Engineer: A histidine sits on one strand of this site, in the company of several leucines. The target is the preprotein translocase subunit SecA from Lysinibacillus endophyticus, possibly just one domain of it, and the binder is an 88-residue minibinder.

Target sequence: MYAVHFYEKNNLILSQLLNEVPLEGAAIKIKGRKGTVLSVTDVDGYRYHIAVELEVKKKQAPVLSALDKKKRR

Starting binder: GLFIITVVIKFDEEGDLNFEFEDKPADEDEKPTEEAIRIIDMIIEIFAELIESGKIKKYDYIRIEIPIGYTYKEIEDIILRAYFKKNQ

Modelled complex:
Amino acid sequence: MYAVHFYEKNNLILSQLLNEVPLEGAAIKIKGRKGTVLSVTDVDGYRYHIAVELEVKKKQAPVLSALDKKKRR
Amino acid sequence: GLFIITVVIKFDEEGDLNFEFEDKPADEDEKPTEEAIRIIDMIIEIFAELIESGKIKKYDYIRIEIPIGYTYKEIEDIILRAYFKKNQ
């Protein structure tokens, strides 16, 4: 049993308890977003850090539009 | 980035235990703080032990909020209270 931590860039988005560690290049799906395992790091033989690339998040950023208005010159 | 980890814990369709983070203390680059990582690892460890000992079984999900600085026993108590509330 392994504790597997999935990172999108620096953000930890999901952890799982798995019998097998995902392999580099594997297809994955996290919270409805399809993606690919970019890298696998063995931390201590129990914990693994998995870097992933996921499709763009749907409808997560209405607040970013407000922030952009404040940065206009 | 505050003082609370918010996580949804559930078994997926493959039967694997998922910890889906809704909020956690993080730095300006969204990297979780060291204390957040320590608490997250404790949450996972407690769940693993409770499942292996048979004290908890499969369920749909639980959603918990764990303040930073909580001890193993305090986190275990939150987990057990959330689990038994779901399975009454």

How do the two fit together?

Analyst: Every structure and outcome here comes from computational prediction, with no experimental check. The binder's second strand pairs with a target strand, its L17 and F19 making backbone hydrogen bonds to target L17 and S15. The following loop runs past target Y7, N10, N11 and L12. The binder's first helix faces target L12, L17, R47 and that histidine, H5.

Engineer: What does F to D at position 21, on the second strand, do?

Analyst: Predicted affinity falls sharply. F21 lies against target L12, L14 and S15, with a backbone hydrogen bond to target K31, whereas aspartate keeps no steady contact. The binder shifts, and its K24 loses its hydrogen bonds to target N11 and the L12 backbone. A small charged group is probably a poor partner for those leucines.

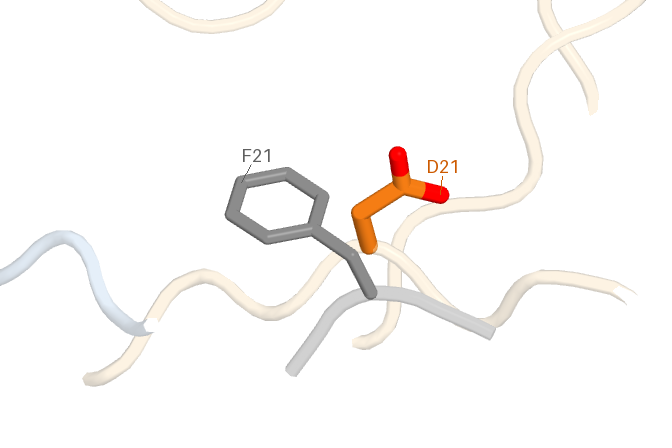
F to D at position 21, with the old binder overlaid on the new pose and no target residue near enough to draw; close-ups show old side chains in gray, new ones in orange and target residues in blue. Dashes in these pictures mark polar contacts in a single prediction; the text counts only contacts that most of the models share.

Engineer: And E to K at position 20, next door?

Analyst: That candidate ranks far lower. Both side chains rest against target K31, but lysine brings positive charge up to positive charge, so repulsion is the likely cause. Binder F21 also slips off target L14.

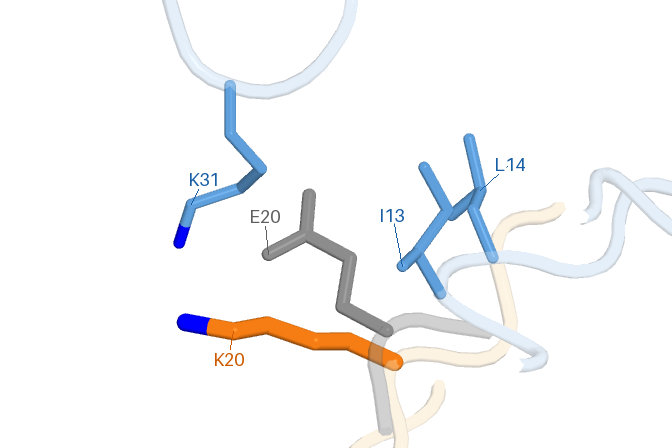
E to K at position 20, with target I13, L14 and K31.

Engineer: How about I to M at position 37, in the first helix?

Analyst: It gives a predicted gain and becomes the current lead. Isoleucine has no steady contact with the target, while methionine reaches H5 and L12. Its longer, flexible side chain seems to fill space between the target's histidine ring and leucine.

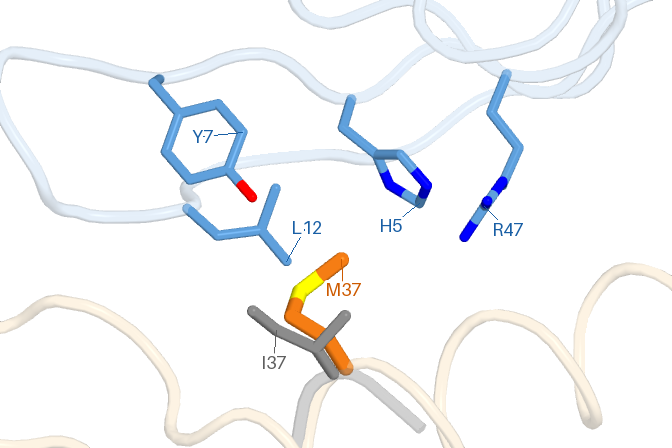
I to M at position 37, with target H5, Y7, L12 and R47.

Engineer: What follows from M to V at position 37?

Analyst: A large predicted loss, so methionine stays. Valine gives up target H5 and L12 and only grazes Y7. Elsewhere, binder D12 loses its hydrogen bond to target Q16, and binder K24 its bond to N11. Valine and isoleucine are both shorter than methionine and branch near the backbone, which suggests that reach matters here.

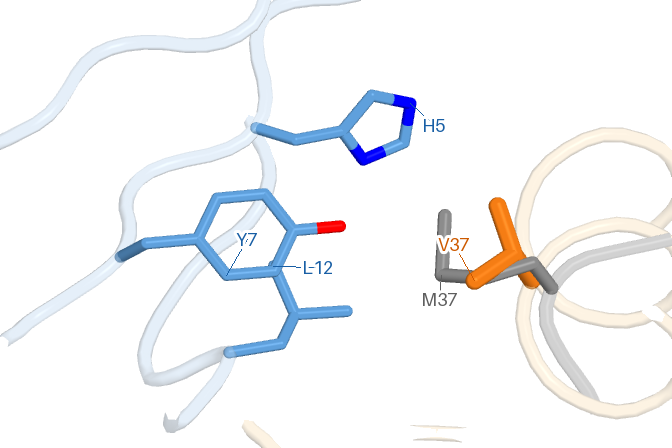
M to V at position 37, with target H5, Y7 and L12.

Engineer: Further along that helix, what about E to K at position 45?

Analyst: Predicted affinity is essentially unchanged, and the current lead keeps E45. Either residue just brushes target Y46, so the charge reversal presumably has little to act on.

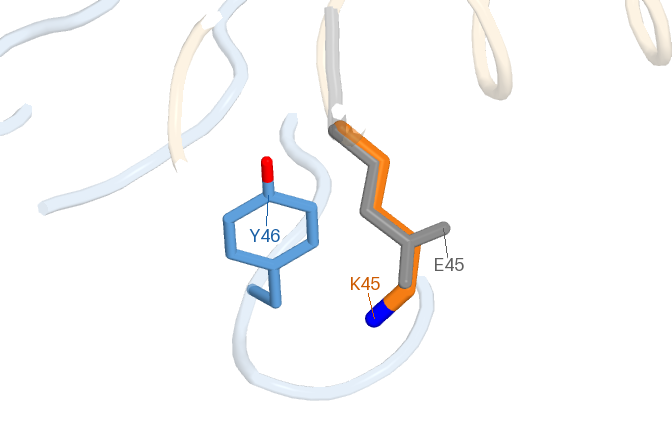
E to K at position 45, with target Y46.

Engineer: And E to D at position 30, in the loop?

Analyst: It ranks about level and is not carried forward. Aspartate keeps the negative charge and still leans on target N11, so glutamate's extra length appears dispensable.

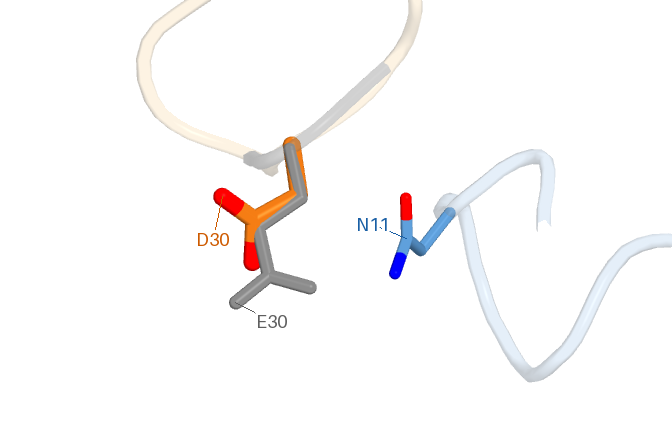
E to D at position 30, with target N11.

Engineer: How does K to Y at position 31 of the binder fare?

Analyst: Predicted affinity falls steeply. The lysine lies against target N10, while the tyrosine makes backbone hydrogen bonds with N10 and L12. Meanwhile binder K24 loses its hold on both N11 and L12. The loop may be rearranging, trading its original attachment for a less favorable one.

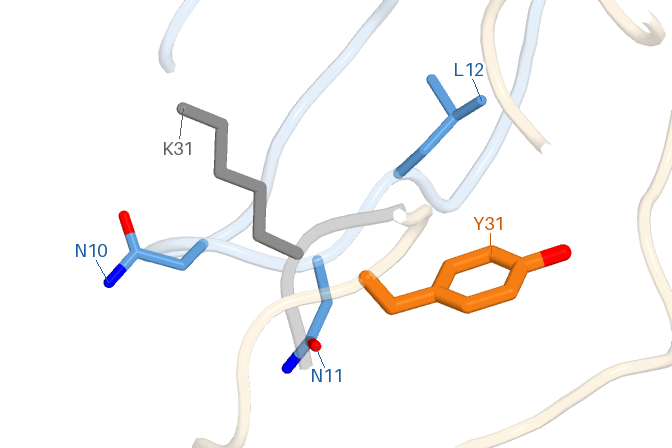
K to Y at position 31, with target N10, N11 and L12.

Engineer: What about F to S at position 21?

Analyst: This candidate ranks lower. Serine keeps none of the ring's contacts with target L12 and S15, and binder K24 again loses its hydrogen bonds. A new salt bridge between binder E20 and target K31 does not make up the difference. Serine is uncharged, so this loss and the one with aspartate together point to the missing hydrophobic bulk.

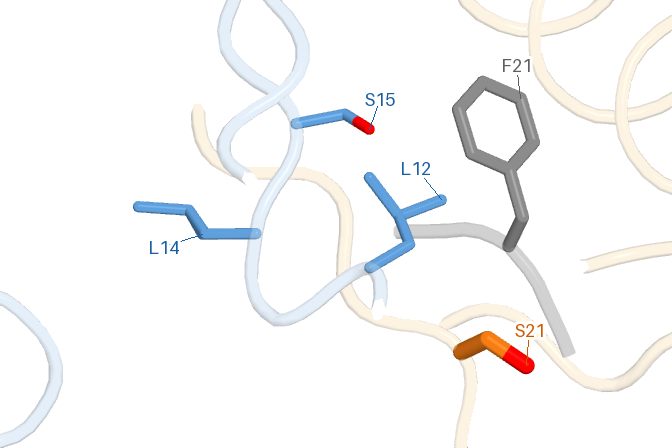
F to S at position 21, with target L12, L14 and S15.

Engineer: Suppose D to S at position 29 comes with D to T at position 77?

Analyst: Predicted affinity rises, and this becomes the current lead, with both substitutions joining M37. In the loop, D29 scarcely reaches target N10, whereas serine hydrogen-bonds to it, a natural pairing of hydroxyl and amide. Position 77, in the second helix, has no steady target contact either way. The new bond is a plausible explanation, but neither substitution appears alone, so the credit belongs to the pair.

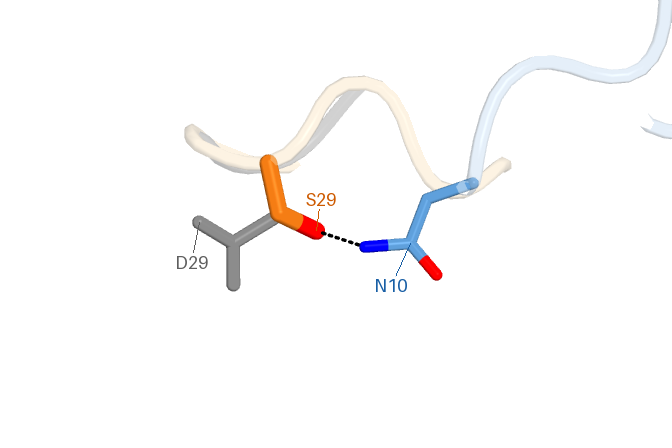
D to S at position 29, with target N10.

Engineer: What does D to S at position 41, in the first helix, do?

Analyst: It ranks far below the current lead. Binder D41 hydrogen-bonds to target H5 and forms a salt bridge with R47, and serine hardly touches either. The hydrogen bonds from binder D12 and K24 go too. Serine likely lacks both the reach and the charge to engage the histidine and arginine together.

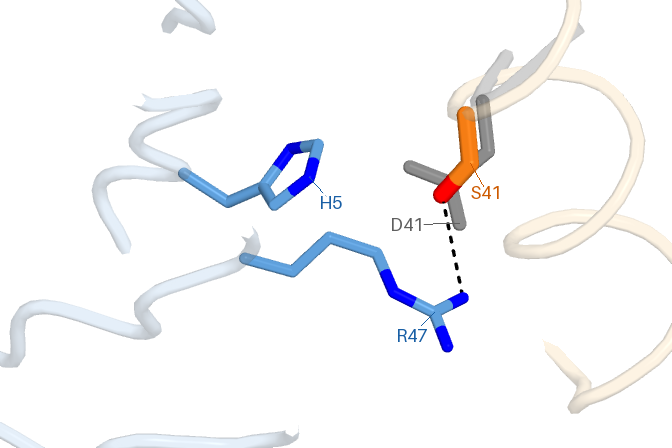
D to S at position 41, with target H5 and R47.

Engineer: And L to R at position 17, on the binder's second strand?

Analyst: That is a predicted loss. Arginine keeps both the backbone pairing and the side-chain contact with target L17, so the contacts don't explain it. A charged group may simply be a poorer neighbor for the target's leucine.

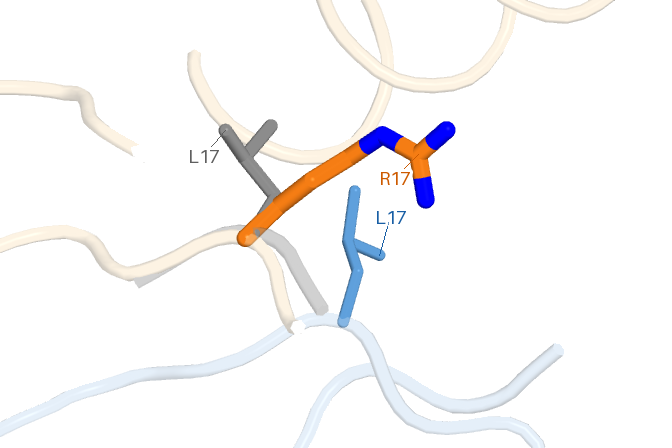
L to R at position 17, with target L17.

Engineer: What about T to Q at position 33 together with I to M at position 44?

Analyst: Predicted affinity falls a long way. Loop position 33 has no steady target contact before or after. In the helix, I44 touches target L17, and methionine spreads to A3, H5, S15 and Q16 as well. Yet binder F21 leaves target S15, D12 loses its bond to Q16, and K24 its bond to N11. Methionine may crowd the interface, though its effect can't be separated from the glutamine's.

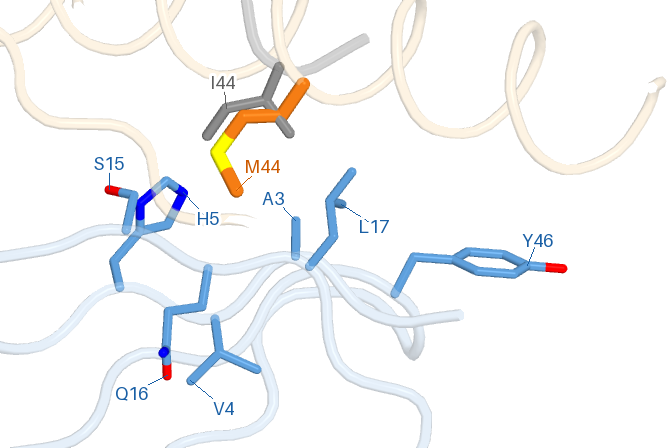
I to M at position 44, with target A3, H5, S15, Q16 and L17 among the residues drawn.

Engineer: How about L to R at position 17 with E to R at position 20?

Analyst: The pair ranks far lower. The binder has no reliable predicted placement, so nothing can be said about what replaces the contacts with target L17 and K31. Arginine at 17 is unfavorable alone, and arginine at 20 could add the repulsion suspected for lysine.

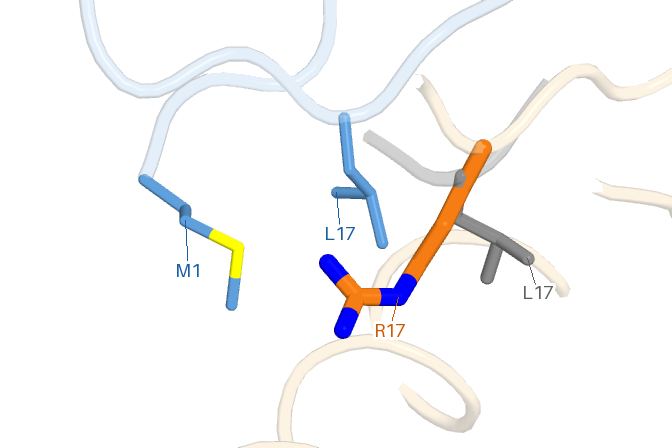
L to R at position 17, with target M1 and L17.

Engineer: And E to R at position 20 with F to L at position 21?

Analyst: The result is a heavy predicted loss. Arginine puts a like charge beside target K31, and leucine only skims target L12, where phenylalanine covers L12, L14 and S15. Binder L17 and F19 also lose their side-chain contacts with target L17. Either substitution could be responsible, so leucine's suitability alone remains open.

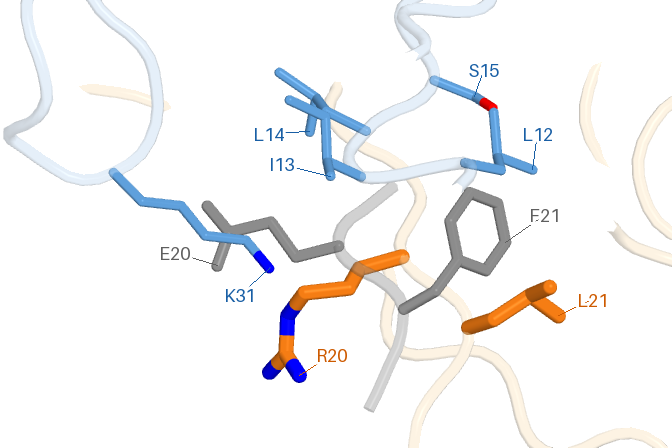
E to R at position 20 and F to L at position 21, with target L12, I13, L14, S15 and K31.

Engineer: In the loop, what about K to E at position 24 with K to L at position 31?

Analyst: Predicted affinity falls markedly. Binder K24 hydrogen-bonds to target N11 and the L12 backbone and lies along L12, while glutamate holds none of this. Leucine at 31 keeps target N10 and adds Y7, but binder E30 leaves N11. A carboxylate cannot donate hydrogen bonds as lysine does, which may contribute, although both substitutions share the result.

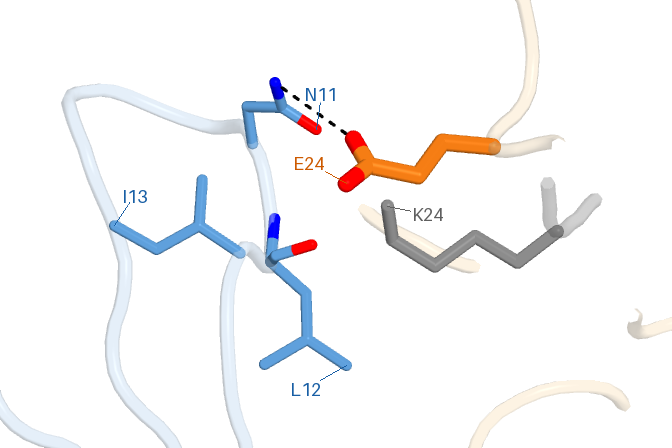
K to E at position 24, with the old binder overlaid on the new pose, and target N11, L12 and I13.

Engineer: What happens with E to S at position 30 and P to S at position 32?

Analyst: This candidate ranks much lower. Binder E30 rests on target N11, and P32 nestles against Y7 and L12, but neither serine keeps a steady contact. The binder shifts and K24 detaches. Proline offers a nonpolar ring and a stiff backbone, so the loop may lose shape as well as contact, though the two effects of the pair aren't separable by position.

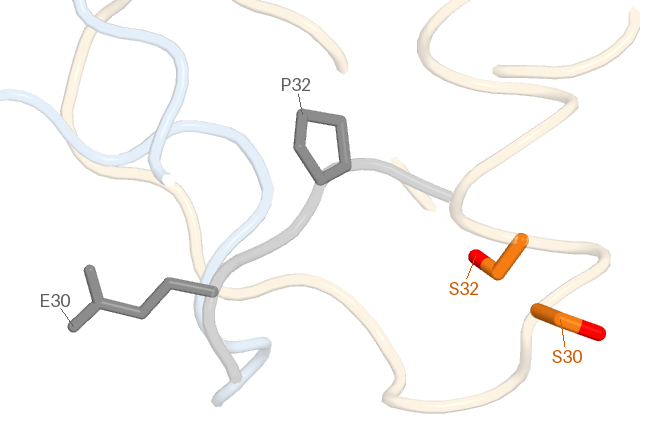
E to S at position 30 and P to S at position 32, with the old binder overlaid on the new pose and no target residue near enough to draw.

Engineer: And K to F at position 10, on the binder's first strand?

Analyst: Predicted affinity falls. Neither residue makes steady contact with the target, although nearby binder D12 loses its hydrogen bond to target Q16. Any effect is presumably indirect, and the contacts leave its cause unclear.

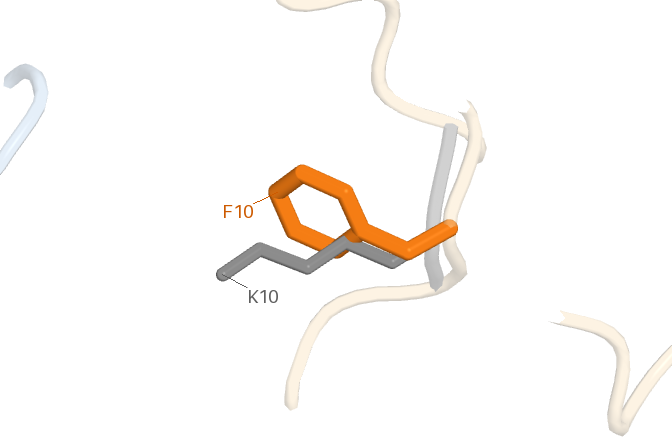
K to F at position 10, with no target residue near enough to draw.

Engineer: How does L to Y at position 17 fare alongside S to Q at position 29?

Analyst: It brings a large predicted loss. Tyrosine retains the backbone pairing and contact with target L17, but glutamine loses serine's hydrogen bond to N10. Binder D12 and K24 lose their hydrogen bonds too, despite new contacts from binder K31 to the N10 backbone and from E52 to target M1. Either larger side chain might be disturbing the fit.

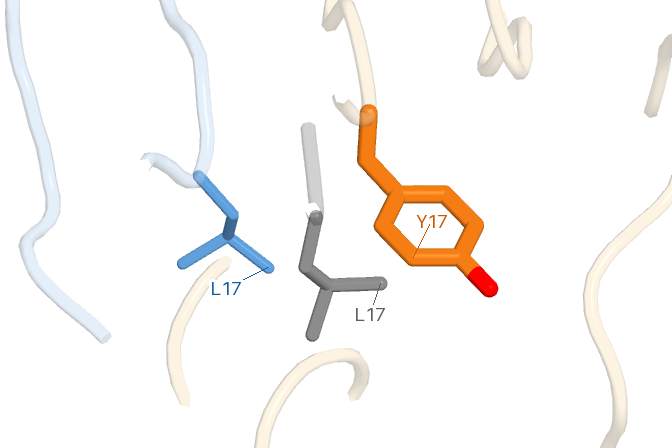
L to Y at position 17, with target L17.

Engineer: What about D to N at position 16, on the second strand?

Analyst: Predicted affinity holds about steady, and D16 stays. The two similarly shaped side chains both sit against target L18, so the charge seems to matter little there.

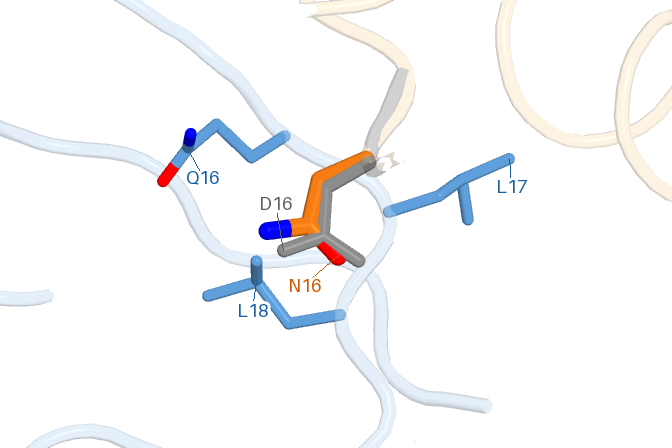
D to N at position 16, with target Q16, L17 and L18.

Engineer: Which design comes out best overall?

Analyst: The one carrying I to M at position 37, D to S at position 29 and D to T at position 77. It ranks higher than the start, and its interface is predicted with confidence.

Final binder: GLFIITVVIKFDEEGDLNFEFEDKPADESEKPTEEAMRIIDMIIEIFAELIESGKIKKYDYIRIEIPIGYTYKEIETIILRAYFKKNQ

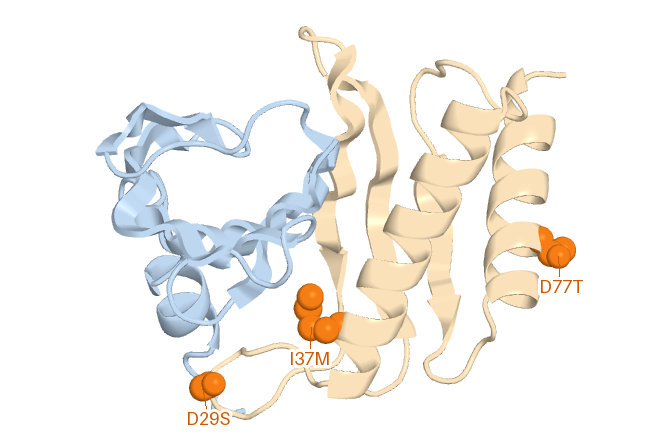
The whole final complex, with the target in pale blue, the binder in pale orange and side chains that differ from the start as orange spheres.

Engineer: So what does this target want from a binder?

Analyst: The predictions favor a strand paired with target S15 and L17 through binder F19 and L17, with leucine preferred over arginine at 17. They favor hydrophobic cover around target L12, from an aromatic ring at binder position 21 and a long, flexible methionine at 37, with P32 and I40 alongside. For charge, they favor aspartate at 41 facing target H5 and R47, and glutamate over a positive residue at 20, beside target K31.

In the loop, the favored arrangement has lysine at 24 bonding to target N11 and L12, lysine at 31 against N10, and serine at 29, whose support comes only from paired substitutions. Positions 16, 30 and 45 tolerate the particular swaps seen here.

The predictions disfavor small polar residues at 21, short branched ones at 37, serine at 41 and positive charge at 20. Extra contacts are no guarantee of a predicted gain, especially when the hydrogen bonds from binder K24 or D12 disappear in exchange.